# Reshaping a nanobody against a bacterial DUF1905 protein

The surface this nanobody covers is rich in aromatic rings. Tryptophans and phenylalanines sit on its strands and loops, with charged side chains among them and along the rim. It belongs to a bacterial DUF1905 domain-containing protein. All structures and binding outcomes here are computed predictions, and none comes from an assay.

Target sequence: MFEADLVRWPGESAWVFAPVPAEHAPERAGAFGRVPVTATVDGTRWATSVWRDKEAGWLLAVPKRIRAGKDHGDVVRVEVEVDPSRLGT

Starting nanobody: QVQLVESGGGLVQPGRSLRLSCAASGYSVSFYAMAWYRQAPGKQRELVASILDEELIYYADSVKGRFTISRDNGKNTVYLQMNSLKPEDTAVYYCNVMFQGYWGQGTQVTVSS

This is the structural model for those sequences.
Amino acid sequence: MFEADLVRWPGESAWVFAPVPAEHAPERAGAFGRVPVTATVDGTRWATSVWRDKEAGWLLAVPKRIRAGKDHGDVVRVEVEVDPSRLGT
Amino acid sequence: QVQLVESGGGLVQPGRSLRLSCAASGYSVSFYAMAWYRQAPGKQRELVASILDEELIYYADSVKGRFTISRDNGKNTVYLQMNSLKPEDTAVYYCNVMFQGYWGQGTQVTVSS
């Protein structure tokens, strides 16, 4: 579990991400820098992926339905668990 | 290595439609962040539309309501449906695998009377 400051990506985009620190991120990325995970944000658990950006590191997209009104600059509590059943999909 | 090939560009009159395709080889596009960018002569490349999973779709304000991004997992292809085209939509359109920096070579769209 870790805390993350939400970041809106990039500029005018509607996408909001939680940066994933290296110690909580997958040790290796699949093709296209994607690893399927089960994520928990502020106690809400769902299936998604983390994405390896060349400059920003690992990112977790946090949909509007999950972040419950939180936005850029707000803090969330995050858990990320690699989902081996979805690797290679 | 990932290969991205755009097609569907052309010369059309204002108000008409085109559908761009981006065919990917190597890996499935159904779980990746895919985007369409465009670049007009003398201007910077701009994000037009993007799709991350089924849930996160973005459109630039200049195309919202006219363009639709979609994908067909069976054909490993991402589309950009462009309706009500305007001269200011004239550009080379590129598809892109976001985060990883893979780009296609682009397809020209020209909207002119």

Residues are numbered sequentially along each chain, without an antibody numbering scheme. At the start, the binder's CDR1 lies near the target's Phe32 and Arg34, CDR2 covers Trp15, and CDR3 reaches Trp9, Phe17 and Trp51. Each design is built from the best one so far, the parent, and compared with it.

## Isoleucine in place of Phe31

This CDR1 swap is predicted to boost binding. The phenylalanine rests against the target's Arg34 and Thr89, with a backbone hydrogen bond to Arg34. Isoleucine meets the target's Phe32 instead, while the binder's Tyr32 leaves that ring and hydrogen-bonds to the Thr89 backbone. The smaller side chain may let the loop settle more comfortably. This design becomes the parent.

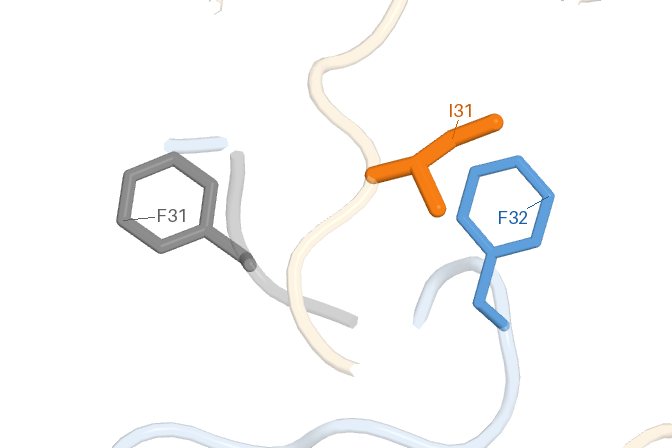
Isoleucine in place of Phe31 beside target Phe32, with the old binder laid onto the new pose, the old side chain gray, the new one orange and the target blue. The close-ups each come from a single predicted structure, whose polar contacts are dashed; the text counts only contacts that most of the models share.

## Phenylalanine in place of Tyr58

Predicted binding is essentially unchanged. In CDR2, the tyrosine hydrogen-bonds to the backbone of the target's Glu12 and lies along Ser13, Ala14 and Trp15. Phenylalanine keeps only the Ala14 contact, so the hydroxyl seems dispensable here. The parent stays.

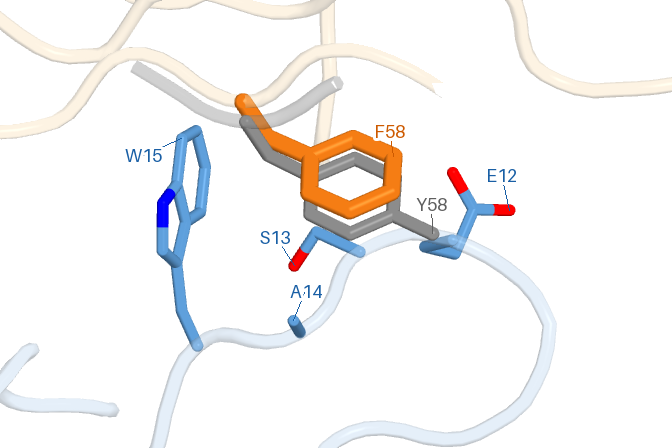
Phenylalanine in place of Tyr58, with target Glu12, Ser13, Ala14 and Trp15.

## Alanine in place of Ser30, histidine in place of Leu52

The pair gives a far poorer predicted binder, with no reliable pose. Ser30 in CDR1 only grazes the target, whereas Leu52 in CDR2 sits against its Trp15 and Trp51. A polar ring among those tryptophans is the likelier problem, though the two swaps are not separated.

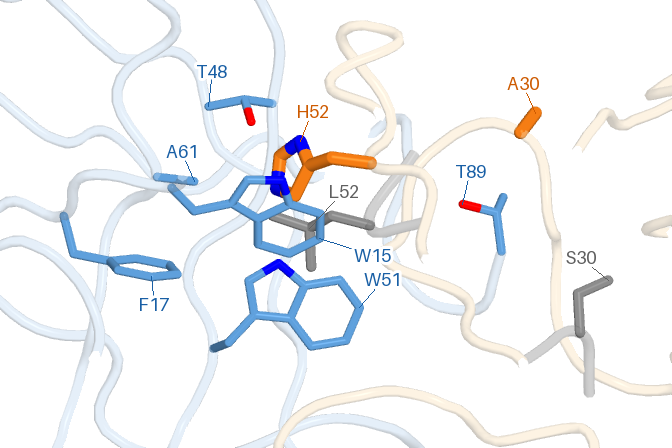
Histidine in place of Leu52 and alanine in place of Ser30, with target Trp15, Trp51 and Thr89.

## Serine in place of Phe99

This swap is predicted to diminish binding. The CDR3 phenylalanine nestles among the target's Trp9, Phe17, Trp51, Asp53 and Leu59. Small, polar serine probably leaves this largely hydrophobic pocket unfilled, and the binder's placement becomes uncertain.

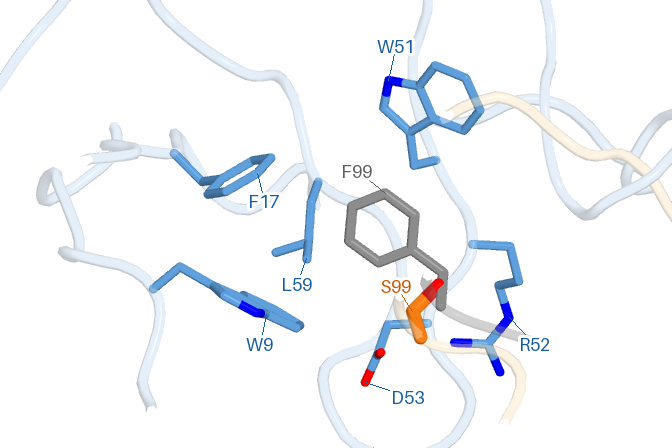
Serine in place of Phe99, laid onto the parent's pose near target Trp9, Phe17, Trp51 and Leu59.

## Valine in place of Leu52, phenylalanine in place of Tyr58

The result is a poorer predicted binder. Valine still touches the target's Trp15 and Trp51, and Phe58 keeps its neighbors while losing the hydrogen bond to Glu12. Since Phe58 alone makes little difference, suspicion falls on valine, which may be too short to fit snugly.

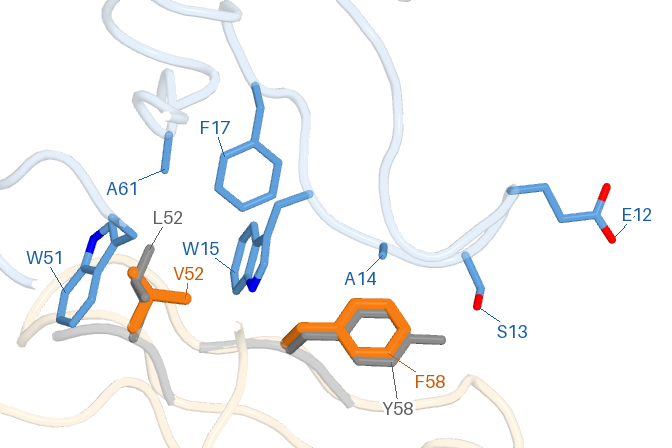
Valine in place of Leu52 and phenylalanine in place of Tyr58, with target Glu12, Trp15 and Trp51.

## Arginine in place of Leu52

Arginine is predicted to diminish binding sharply, and no convincing complex emerges. Where leucine offers the target's Trp15 and Trp51 a compact hydrocarbon, arginine brings a long, charged chain that is probably hard to bury.

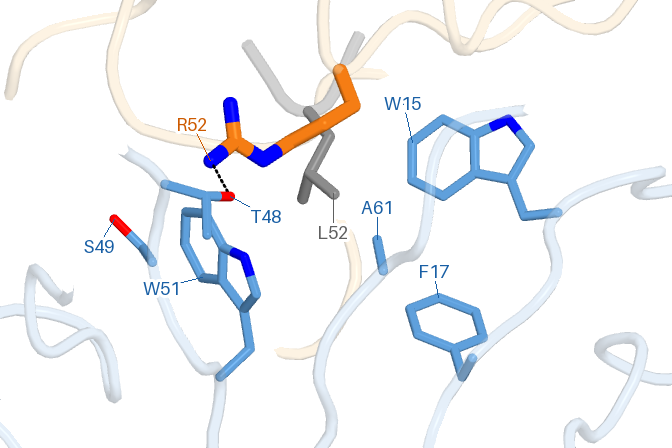
Arginine in place of Leu52, with target Trp15, Phe17 and Trp51.

## Aspartate in place of Leu52

This design is a much poorer predicted binder, also without a dependable pose. Aspartate is close to leucine in shape, but its carboxylate is costly to strip of water. With both charges faring badly, the site by the target's tryptophans appears to want a nonpolar side chain.

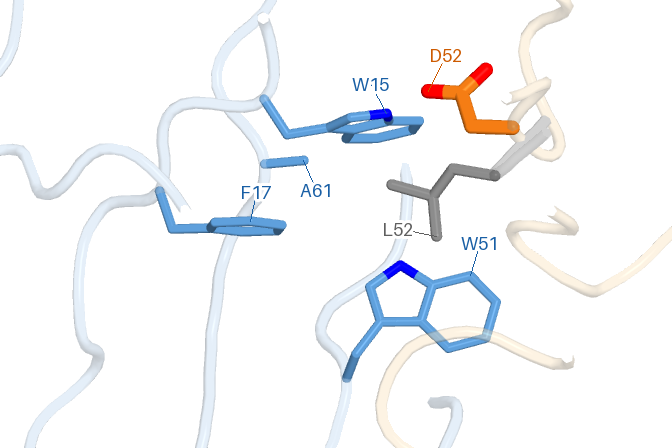
Aspartate in place of Leu52, with target Trp15, Phe17 and Trp51.

## Methionine in place of Ile31, histidine in place of Tyr32

These CDR1 swaps leave predicted binding about level. Methionine loses isoleucine's contact with the target's Phe32. Histidine keeps much of the tyrosine's role at Arg34, Trp51 and Thr89 and adds a hydrogen bond to Arg34, which also gains a salt bridge from the binder's Asp53. Gains and losses may cancel, and the parent is retained.

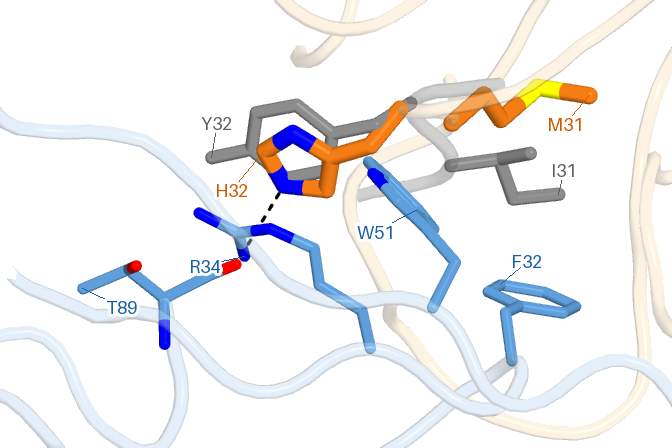
Methionine in place of Ile31 and histidine in place of Tyr32, with target Phe32, Arg34, Trp51 and Thr89.

## Valine in place of Ser50

Modest as it looks, this CDR2 swap is predicted to diminish binding greatly. Serine touches the target's Trp15 and hydrogen-bonds to it. Valine cannot make that bond, and its extra bulk may crowd the ring. No pose can be trusted.

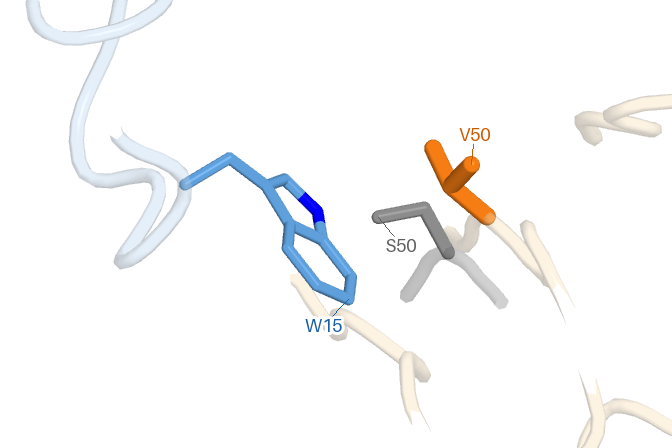
Valine in place of Ser50, beside target Trp15.

## Proline in place of Val29, phenylalanine in place of Tyr58

Together these make a poorer predicted binder. Proline keeps valine's contacts with the target's Ala31 and Phe32, while Phe58 gives up Glu12 and Ser13, as it does harmlessly on its own. The contacts do not explain the decline, though proline may constrain the CDR1 backbone awkwardly.

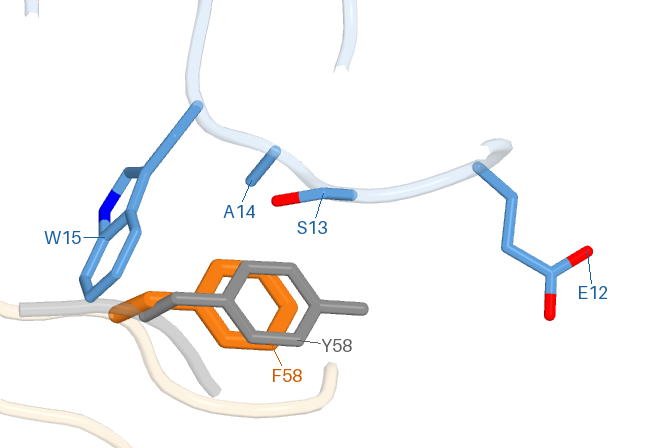
Phenylalanine in place of Tyr58, with target Glu12, Ser13, Ala14 and Trp15.

## Tyrosine in place of Leu52, isoleucine in place of Phe99

Predicted binding is greatly diminished, and the pose is unresolved. Both original side chains touch the target's Trp51. Tyrosine may be too large for leucine's niche, and isoleucine lacks the flat ring that suits the Trp9 and Phe17 pocket. Either or both could be responsible.

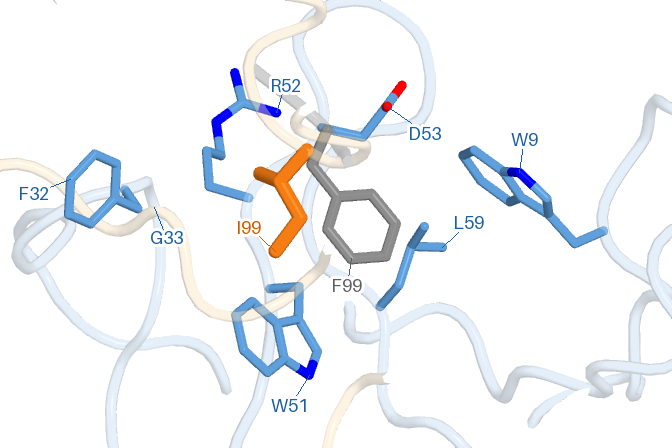
Isoleucine in place of Phe99, laid onto the parent's pose near target Trp9, Trp51 and Leu59.

## Valine in place of Ile31, phenylalanine in place of Leu56

This design is a far better predicted binder. Valine preserves the contact with the target's Phe32. In CDR2, leucine reaches Trp15 and Pro63, while phenylalanine also covers Ala61 and Val62, plausibly filling out a hydrophobic patch. The binder's Phe99 gains a backbone hydrogen bond with the target's Lys54 too. Both swaps pass into the new parent.

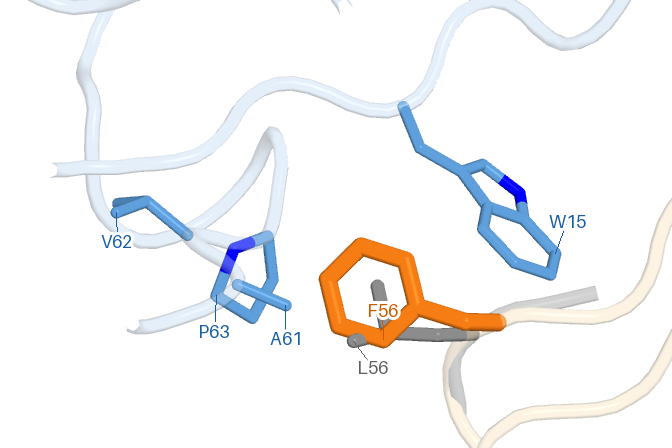
Phenylalanine in place of Leu56, with target Trp15, Ala61, Val62 and Pro63.

## Lysine in place of Tyr58, aspartate in place of Gln100

The two swaps are predicted to diminish binding severely, leaving no credible pose. Tyr58 lies against the target's Glu12, Ser13 and Trp15. Gln100 in CDR3 touches Phe32 and Gly33 and hydrogen-bonds to the Arg52 backbone. Lysine removes a ring, and the shorter, charged aspartate may miss that bond, but their effects cannot be told apart.

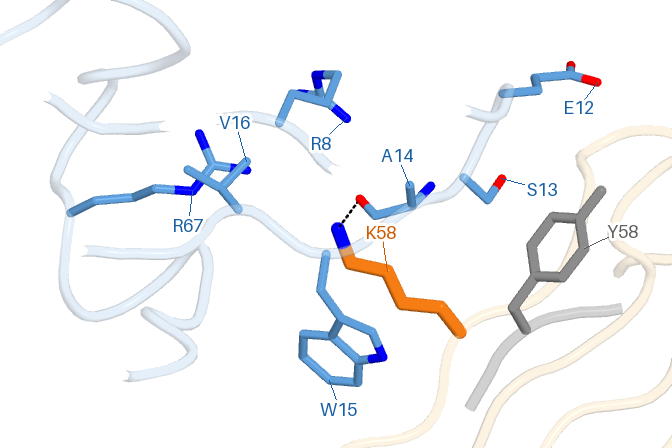
Lysine in place of Tyr58, with target Glu12, Ser13 and Trp15.

## Leucine in place of Phe56

Restoring leucine makes a much poorer predicted binder. It holds on to the target's Trp15 and Pro63 but loses Ala61 and Val62. Because Val31 remains, this design isolates position 56 and points to phenylalanine as the main source of the earlier gain.

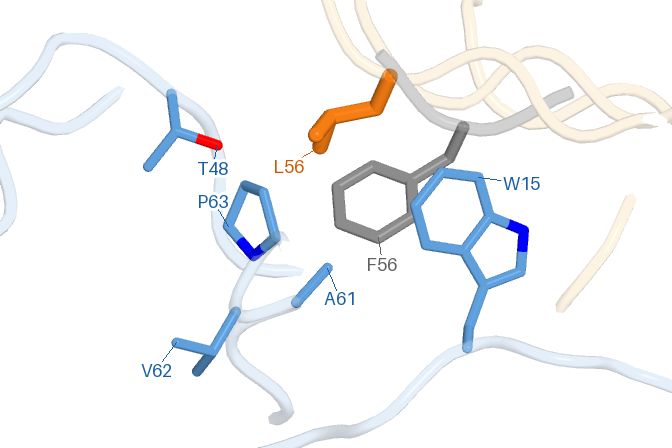
Leucine in place of Phe56, with target Trp15, Ala61, Val62 and Pro63.

## Valine in place of Phe56

Valine is also predicted to diminish binding steeply, this time without a settled pose. Shorter than leucine, it presumably cannot span the target from Trp15 to Pro63. Being hydrophobic does not seem to be enough here.

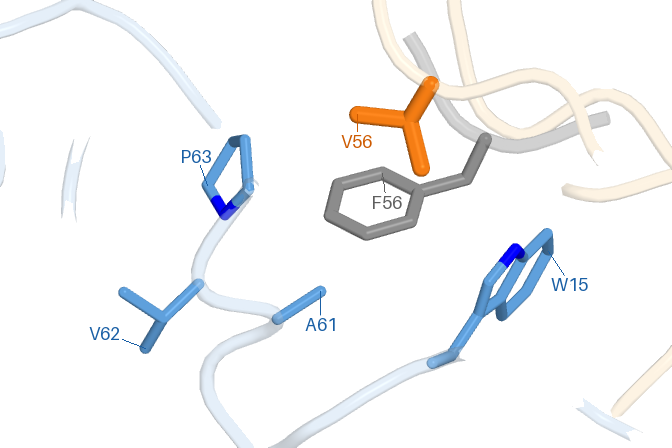
Valine in place of Phe56, with target Trp15, Ala61, Val62 and Pro63.

## Isoleucine in place of Val31, glycine in place of Val97

This combination is predicted to boost binding. Position 31 still meets the target's Phe32. Glycine in CDR3 gives up valine's contact with that ring, but the binder's Tyr102 now touches both Phe32 and Ala31 and hydrogen-bonds to the Ala31 backbone. Glycine may make room for this arrangement, although neither swap is tested alone on this parent. Both are carried forward.

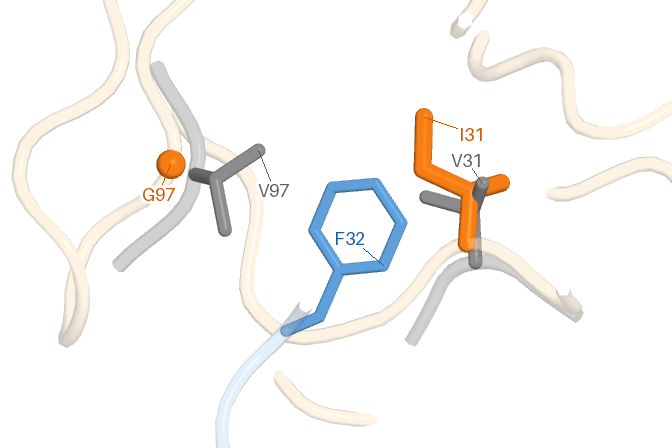
Isoleucine in place of Val31 and glycine in place of Val97, around target Phe32.

## Tryptophan in place of Ala33

The outcome is a far poorer predicted binder. This CDR1 alanine sits against the target's Trp51. Tryptophan instead reaches Trp9, Trp15 and Phe17, but the pose shifts, and the binder's Val2, Ala24 and Val29 lose the target's Phe32. The large ring probably pries the binder out of position, so the parent stands.

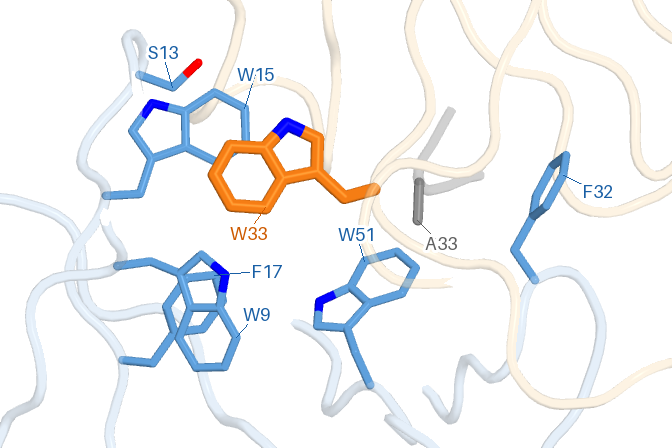
Tryptophan in place of Ala33, with target Trp9, Trp15, Phe17 and Trp51.

## What this target wants from a binder

The best design has isoleucine in place of Phe31, phenylalanine in place of Leu56 and glycine in place of Val97. It is a far better predicted binder than the start, with a confidently modelled interface.

Final nanobody: QVQLVESGGGLVQPGRSLRLSCAASGYSVSIYAMAWYRQAPGKQRELVASILDEEFIYYADSVKGRFTISRDNGKNTVYLQMNSLKPEDTAVYYCNGMFQGYWGQGTQVTVSS

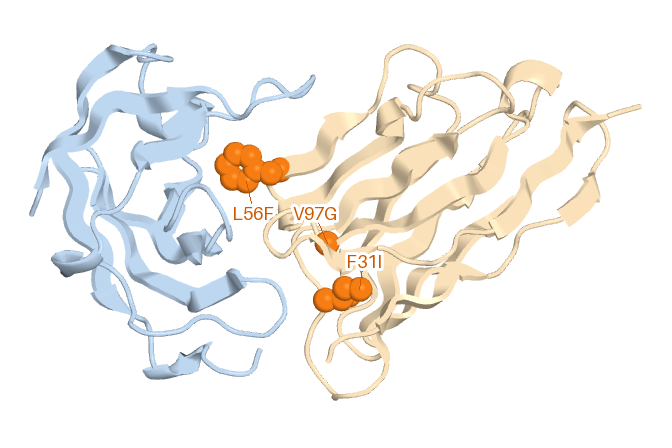
The final complex, with the target pale blue, the binder pale orange and the side chains that differ from the start as orange spheres.

The predictions favor hydrophobic side chains sized to each site. Binder Phe56 spans the target's Trp15 and Ala61 to Pro63, Phe99 fills the pocket by Trp9, Phe17 and Trp51, and Leu52 fits against Trp15, Phe17 and Trp51. Around the target's Phe32, they favor an aliphatic residue at binder position 31, with Ile31 and Gly97 together accompanying a close approach by Tyr102.

Binder positions 33 and 50 appear to need small residues, and position 58 accepts either tyrosine or phenylalanine. The final design also keeps polar links from its Tyr32 to the target's Arg34 and Thr89, from Glu55 to Arg65, and from Gln100 to the Arg52 backbone.

The predictions argue against charge at binder position 52, smaller side chains at 56 or 99, and added bulk at 33 or 50.